# Substitutions in a minibinder against a Flavobacteriaceae glycosyl transferase

A tyrosine on a loop of the target marked one edge of the binding site, beside a helical surface of aliphatic side chains bordered by glutamates. The target was a family 2 glycosyl transferase from Flavobacteriaceae, possibly a single domain of it, and the binder was a 63-residue minibinder.

Target sequence: MKTGIIIIFHNNEKEMDTDYFIEQIQQTRNLELCLVNNDSKDNTYGLLRDVKDECDNVSVVNVRKFKSDMAAVKAGARYMFSEFDLKHLGYVSTNMLNIKYHGLNGLIEVITENQDAILNYKIKTLKKKQTLFQSLFSLLDYLKKIRENNTFINVQYQRNL

Starting binder sequence: MEKEFFELLAQIMKFIKRKFPSMSNEDSKAFLKVFAMAVFGYDISLEEFKRKLEAVGVKTSDN

Backbone model:
Amino acid sequence: MKTGIIIIFHNNEKEMDTDYFIEQIQQTRNLELCLVNNDSKDNTYGLLRDVKDECDNVSVVNVRKFKSDMAAVKAGARYMFSEFDLKHLGYVSTNMLNIKYHGLNGLIEVITENQDAILNYKIKTLKKKQTLFQSLFSLLDYLKKIRENNTFINVQYQRNL
Amino acid sequence: MEKEFFELLAQIMKFIKRKFPSMSNEDSKAFLKVFAMAVFGYDISLEEFKRKLEAVGVKTSDN
């Protein structure tokens, strides 16, 4: 069972520790990464290609004109769904990570160090026909919700769960 | 079920706090939310996310 993750990059050259990123990715199992270069003006695209060259579970998608995060995610999603039979496809923007410590490298490290627990949970939920909150979320369904975003992003938190 | 999911997230939260001890509880929860979206496609508001973490016994207060 493969996990797909789309990561959106824009001008991240100074924030990437490429050697560490490669080292962590090479220890992953059942993970397919799609690194989307959203029209970076620094050497981000070059660094992403270096990661792809060293990791066989990494793809790079290049967006030549700067787009919204969601448009960049859609580019990655079209690639990932065309190339892989994925049950889960998530995304993150490096902008979401820059607010927090350790950024992109921290995210990958947490994934790598917990990958057995992540995989075991996904296998367990697929075998038990999980329902309600644990239904498999396709990226296309998520992007539809984001397109309608005023009803979703500005929604008050749910109180009855 | 959602309880089992948040129990997994609680275990990962413990790892995050050990690995990144300078990260505040608030930042750790926000980071965990991003992790849940990236890995599982699970995306809810940060307030609801924190409430569900507290429901499975995660201590989320710095004070």

All structures and binding changes were computed from predictions of each variant's interface, and none was measured.

At the start, the binder's first helix ran along the target from Glu109 to Tyr121. Its second helix covered target Val92, Leu107, Ile111 and Ile118, and the connecting loop lay by that tyrosine, Tyr101. Each step made one substitution in the parent, meaning the best design so far.

## Step 1: Ile12Met

With Ile12Met, affinity for the target was predicted to decrease, and the parent was kept. Both side chains rested on target Asn114 from the first helix. Binder Lys19 gained a salt bridge to target Glu113, but binder Leu8 and Phe31 lost their packing on target Ala117 and Leu107, respectively. The longer methionine may have disturbed the neighbouring fit.

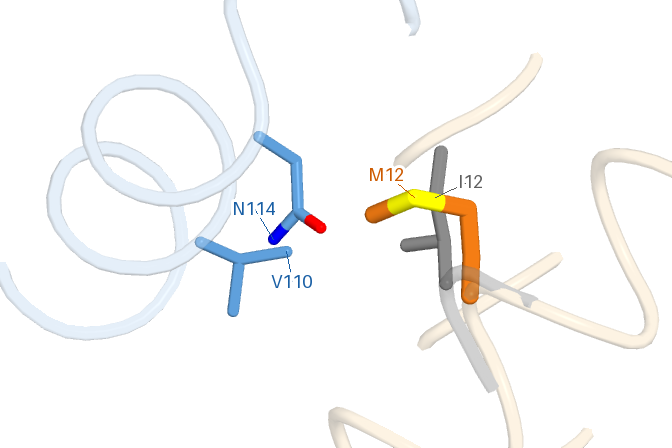
Ile12Met beside target Val110 and Asn114, with the old side chain in gray, the new one in orange and target residues in blue. The close-ups each come from a single predicted structure, whose polar contacts are dashed; the discussion ignores those that don't recur across predictions.

## Step 2: Lys14Asp

The Lys14Asp variant's modelled affinity was higher than the parent's, and it became the new parent. Neither residue at this first-helix position touched the target consistently. Elsewhere, binder Phe20 traded target Gly106 for Tyr101. The charge reversal may have acted indirectly, but the contacts did not establish a cause.

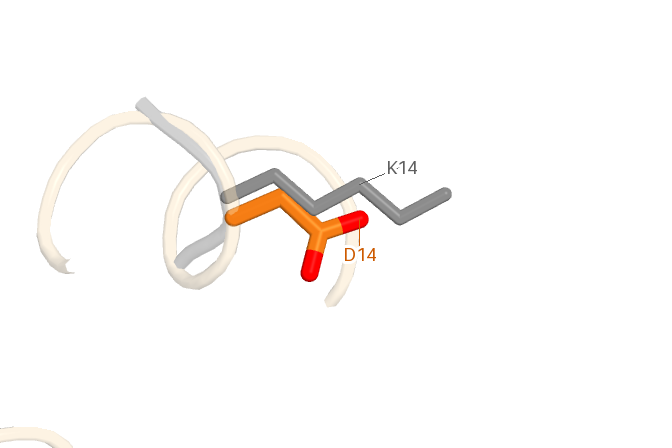
Lys14Asp, with no target residue close enough to be drawn.

## Step 3: Met1His

Introduced into the binder, Met1His compromised predicted affinity and was set aside. The terminal methionine had lain against target Lys128 and Leu132, whereas histidine only grazed target Tyr121. The salt bridge from binder Glu4 to target Lys124 also disappeared. A flexible, nonpolar chain perhaps suited this edge better than a polar ring.

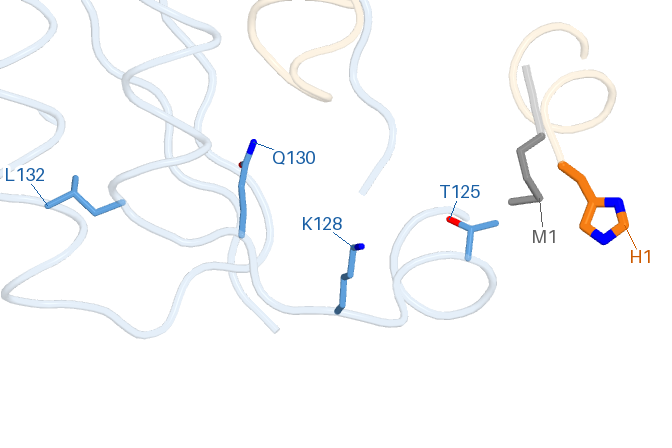
Met1His with target Thr125, Lys128, Gln130 and Leu132.

## Step 4: Phe20Ile

The computed binding outlook for Phe20Ile was strongly negative. From the binder's connecting loop, phenylalanine had nestled against target Tyr101 and His102. The variant could not be placed reliably, so its contacts were unknown. A shorter, beta-branched residue plausibly failed to reproduce the packing among rings.

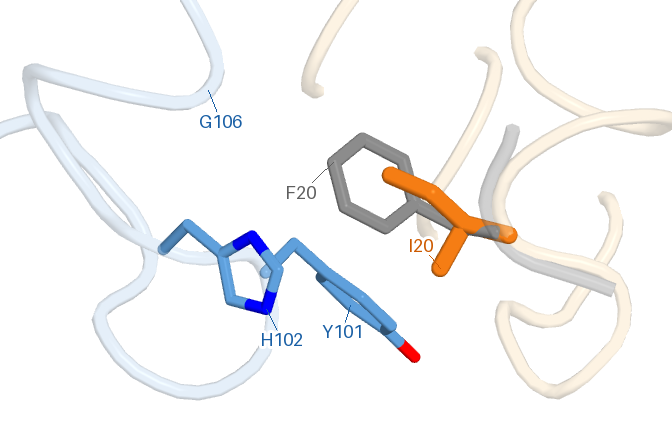
Phe20Ile laid onto the parent's pose, with target Tyr101, His102 and Gly106.

## Step 5: Phe5Tyr

With Phe5Tyr, affinity was expected to fall. Phenylalanine in the first helix had touched both Tyr121 and Phe133 of the target, while tyrosine kept only Tyr121. The added hydroxyl may have been awkward to accommodate in this aromatic cluster, and binder Phe5 stayed.

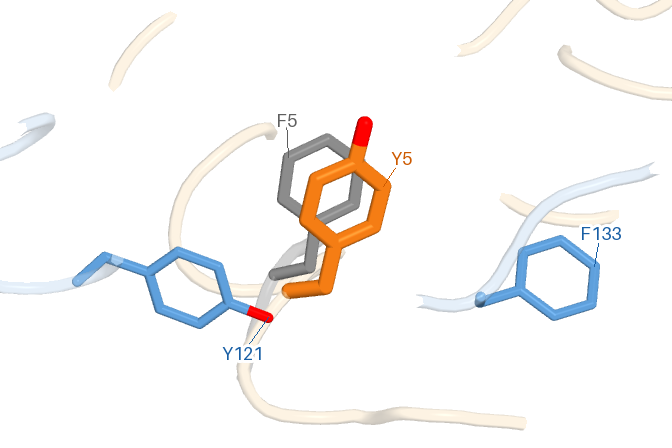
Phe5Tyr with target Tyr121 and Phe133.

## Step 6: Met37Lys

The Met37Lys variant's predicted affinity was far lower than the parent's. Methionine in the second helix had packed against target Tyr91 and Met96, and its backbone had hydrogen-bonded to that of Tyr91. No dependable binding arrangement emerged with lysine. Although similar in length, lysine carries a charge that was probably costly to bury there.

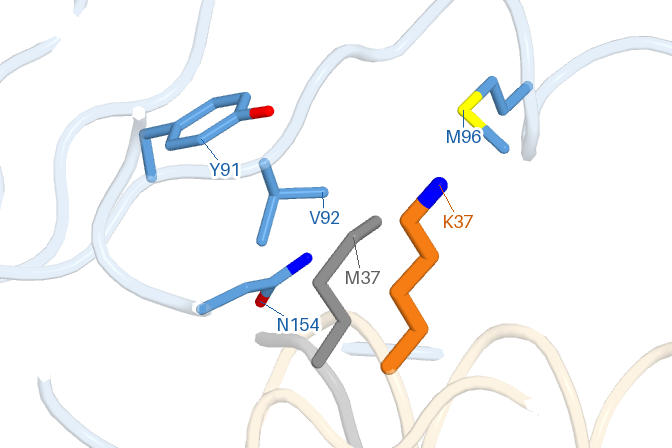
Met37Lys with target Tyr91, Val92, Met96 and Asn154.

## Step 7: Phe20Met

Placing Phe20Met in the binder weakened its modelled affinity. Methionine settled on target Gly106 in place of Tyr101 and His102, and binder Phe31 also lost target Tyr101. The penalty was milder than with isoleucine, suggesting that a long, flexible hydrophobe could partly stand in for the ring.

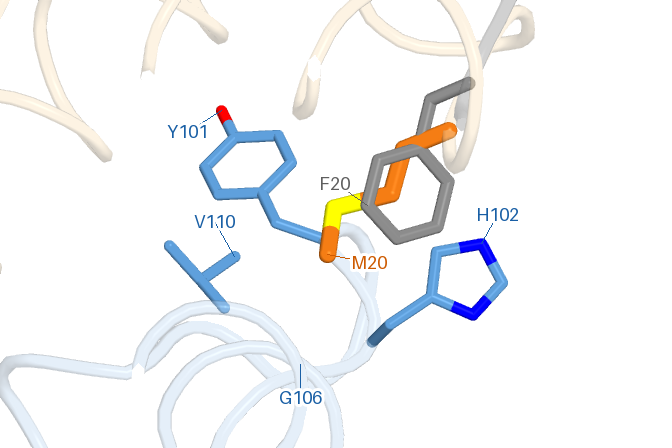
Phe20Met with target Tyr101, His102, Gly106 and Val110.

## Step 8: Asp27Phe

For Asp27Phe, the predicted outlook for binding was very poor. Aspartate in the second helix had both leaned on target Tyr101 and hydrogen-bonded to it, while the variant's position on the target was uncertain. A phenylalanine side chain cannot form that bond, which may have contributed.

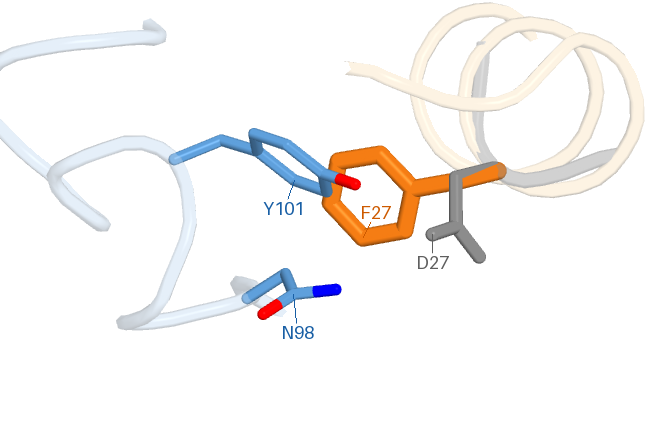
Asp27Phe laid onto the parent's pose, with target Asn98 and Tyr101.

## Step 9: Phe15Gln

With Phe15Gln, affinity was predicted to increase, and the substitution joined Lys14Asp in the parent. Phenylalanine in the first helix had covered target Val110 and Glu113. Glutamine instead hydrogen-bonded to target Glu113 and Asn114, and binder Lys19 gained a salt bridge to that glutamate. An amide apparently suited this polar rim, even though binder Leu8 lost target Ala117 and binder Phe31 lost target Leu107.

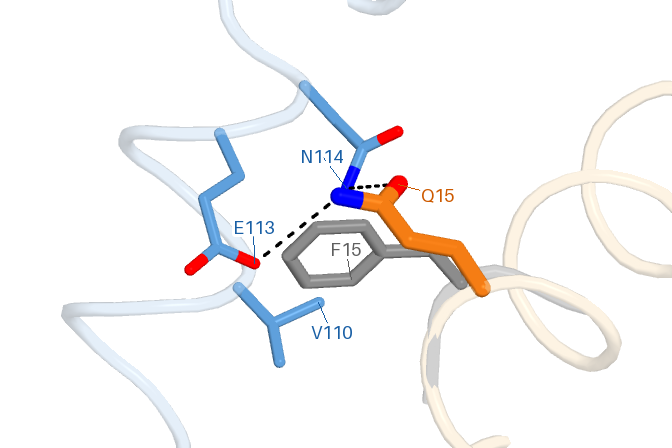
Phe15Gln with target Val110, Glu113 and Asn114.

## Step 10: Met1Arg

Compared with the parent, the Met1Arg variant had a much lower computed affinity. In this parent, methionine merely brushed target Tyr121 and Gln130, yet arginine left the complex without a trustworthy model. Such light contacts did not explain so large a loss.

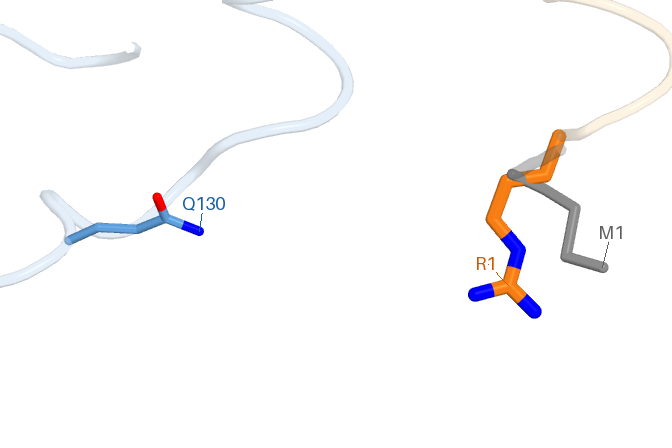
Met1Arg with target Gln130.

## Step 11: Gln15Ser

Introducing Gln15Ser severely compromised predicted affinity. Serine kept the hydrogen bond to target Asn114 but lost the one to Glu113, probably for lack of reach. Packing elsewhere returned at target Gly106, Leu107 and Ala117, but binder Phe20 and Met23 came off target Tyr101, and binder Phe5 off target Phe133. Glutamine was retained.

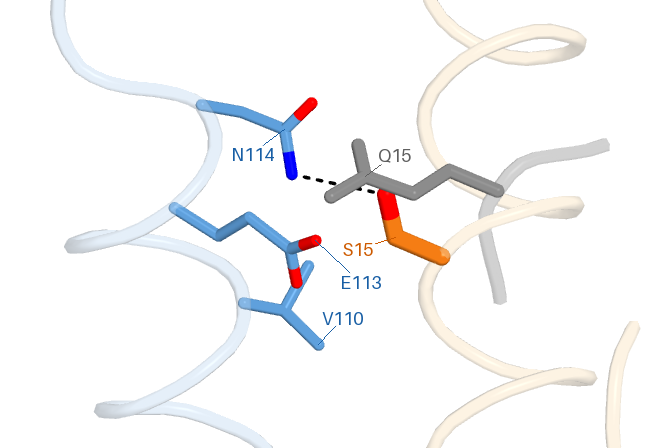
Gln15Ser with target Val110, Glu113 and Asn114.

## Step 12: Lys19Met

The modelled binding outlook for Lys19Met was sharply negative. From the first helix, lysine had lain across target Glu109, Val110 and Glu113, forming salt bridges with both glutamates. The variant found no reliable placement. Methionine resembles lysine's hydrocarbon stem, so the missing charge was the likely cause.

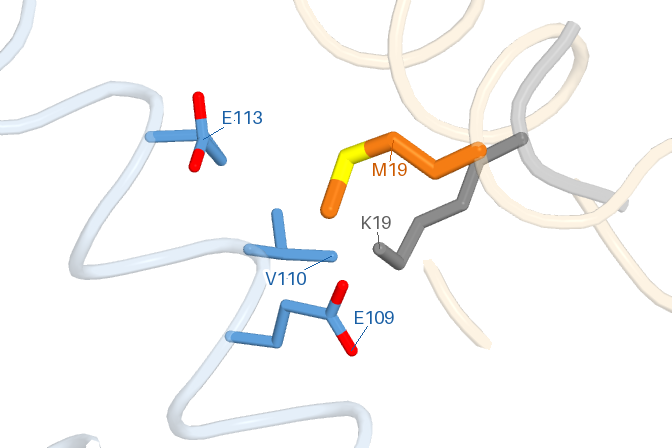
Lys19Met with target Glu109, Val110 and Glu113.

## Step 13: Val39Leu

With Val39Leu, affinity was expected to drop steeply. Valine in the second helix had fitted against target Ile111 and Ile118, with a backbone hydrogen bond to target Lys122. The leucine variant's binding mode was unresolved. Since both residues are hydrophobic, the result pointed to a restriction on size or shape.

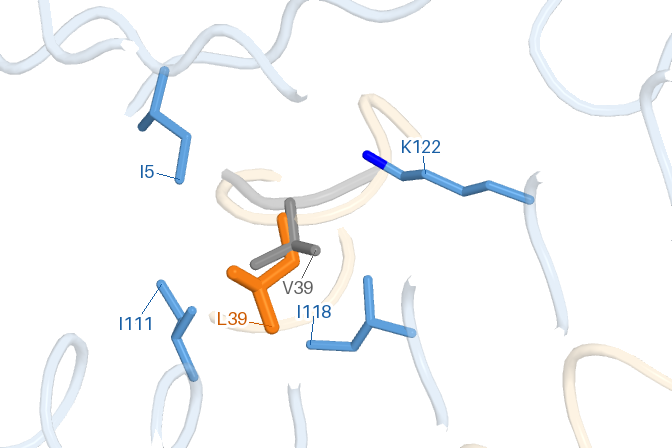
Val39Leu laid onto the parent's pose, with target Ile5, Ile111, Ile118 and Lys122.

## Step 14: Lys19Asn

The Lys19Asn variant's predicted affinity was far below the parent's, and no convincing complex was obtained. Asparagine is short and neutral, so it could not replace lysine's salt bridges to target Glu109 and Glu113. Together with Lys19Met, this suggested that neither polarity nor length was enough without positive charge.

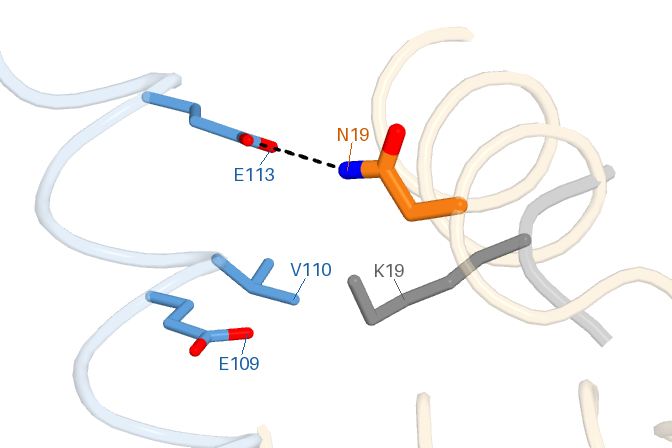
Lys19Asn with target Glu109, Val110 and Glu113.

## Step 15: Leu8Phe

Introduced into the first helix, Leu8Phe improved computed affinity and was carried forward. Leucine had reached only target Tyr121 in the parent, whereas phenylalanine also met Ala117 and Ile118, probably filling this hydrophobic patch more fully. Binder Phe31 regained target Leu107. In exchange, binder Phe40 lost target Ile118 and Phe133, and binder Gln15 went from hydrogen bonding to packing at target Asn114.

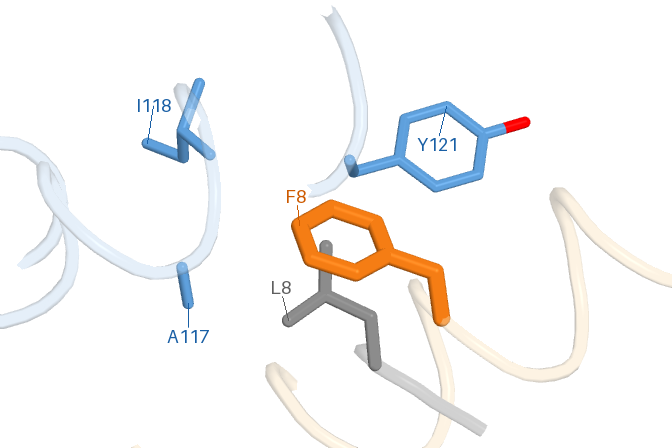
Leu8Phe with target Ala117, Ile118 and Tyr121.

## Step 16: Asp27Trp

The predicted binding outlook for Asp27Trp was negative. Tryptophan still touched target Tyr101 but lacked aspartate's hydrogen bond, and binder Phe31 lost contact with the same tyrosine. The loss was smaller than for phenylalanine in an earlier parent, so bulk alone seemed an incomplete explanation.

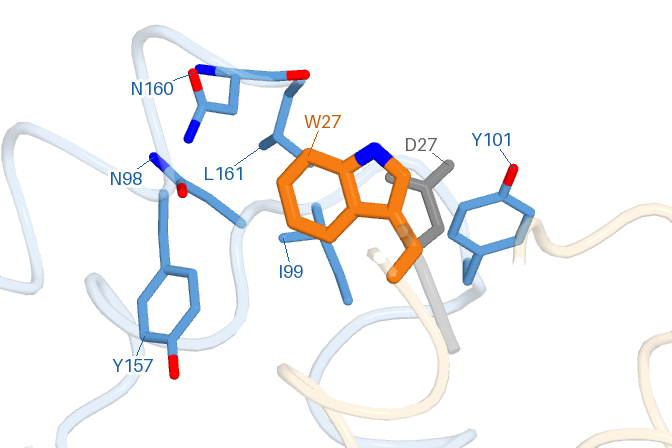
Asp27Trp with nearby target residues, including Asn98, Ile99 and Tyr101.

## Step 17: Phe20Asp

With Phe20Asp, affinity was predicted to decrease greatly. The ring's packing against target Tyr101 and His102 dwindled to a glancing contact with His102, and binder Lys19 no longer lay against target Val110 and Glu113. Gains elsewhere, including binder Ile12 on target Val110 and binder Val34 on target Val92, did not compensate. A small carboxylate appeared poorly matched to this aromatic corner.

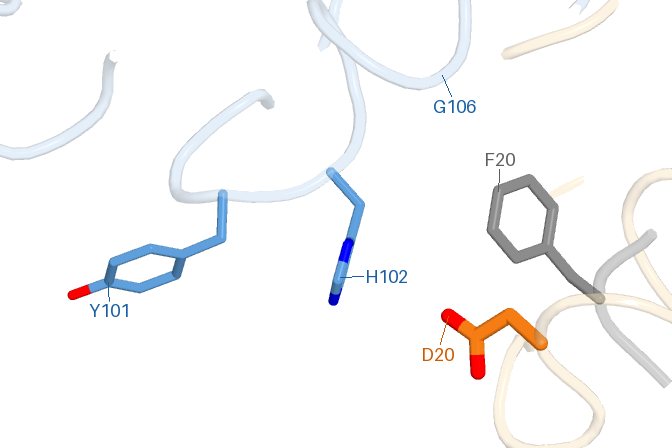
Phe20Asp with target Tyr101, His102 and Gly106.

## Step 18: Ile44Val

The Ile44Val variant's modelled affinity was about the same as the parent's, and the parent was kept. Neither residue at this loop position made a lasting target contact, consistent with the small trim mattering little.

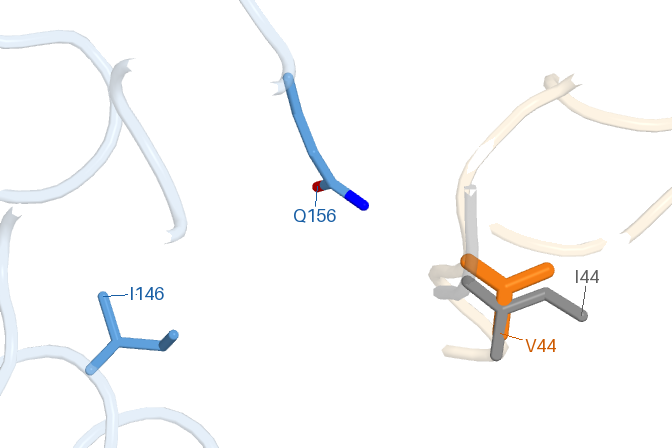
Ile44Val with target Ile146 and Gln156.

## Step 19: Val39Tyr

Placing Val39Tyr in the binder greatly reduced predicted affinity. Tyrosine kept target Ile111 and Ile118 and reached Thr3 and Ile5, but the binder shifted and the backbone bond to target Lys122 was lost. Target Tyr101 lost its packing with binder Phe20 and its hydrogen bond with binder Asp27, while binder Lys19 left target Val110. As with leucine, the side chain was probably too large.

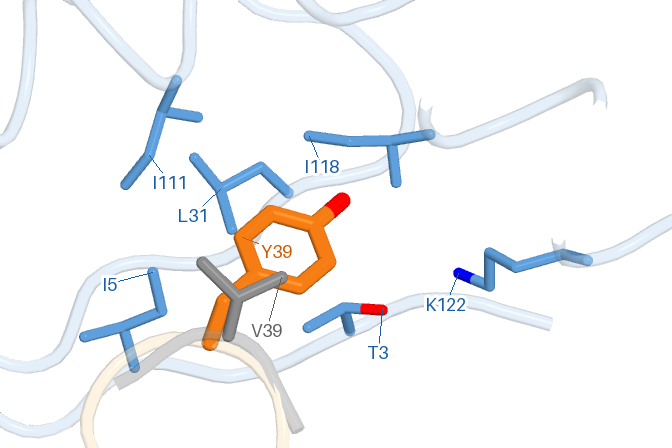
Val39Tyr with nearby target residues, including Thr3, Ile5, Ile111, Ile118 and Lys122.

## Leu8Phe + Lys14Asp + Phe15Gln

The best design of the series carried Leu8Phe + Lys14Asp + Phe15Gln. It was predicted to bind far better than the start, with a confidently modelled interface.

Final binder sequence: MEKEFFEFLAQIMDQIKRKFPSMSNEDSKAFLKVFAMAVFGYDISLEEFKRKLEAVGVKTSDN

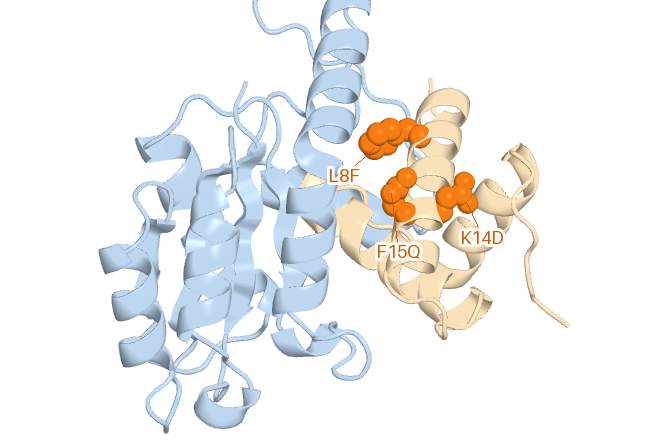
The final complex, with the target in pale blue, the binder in pale orange and the side chains that differ from the start as orange spheres.

## What the predictions favored

The predictions favored a closely fitted hydrophobic centre. Binder position 8 preferred phenylalanine over leucine against target Ala117, Ile118 and Tyr121, while position 39 preferred a compact valine against target Ile111 and Ile118. Binder Phe31 and Phe35 covered target Leu107 and Val110, although neither was varied. Around this centre, the favored binder residues were Phe5 by target Tyr121, Phe20 by target Tyr101 and His102, and Met37 by target Tyr91 and Met96.

At the rim, the models favored polar binder residues with suitable reach and charge: Lys19 between target Glu109 and Glu113, Gln15 beside target Asn114, and Asp27 bonded to target Tyr101. Binder Asp14 and Met1 were also preferred, for less evident reasons.

The changes to avoid in the binder, as modelled, were enlarging Val39, removing the ring of Phe20, neutralizing Lys19, shortening Gln15, making Asp27 aromatic, adding a hydroxyl to Phe5, and placing a basic residue at position 1 or 37.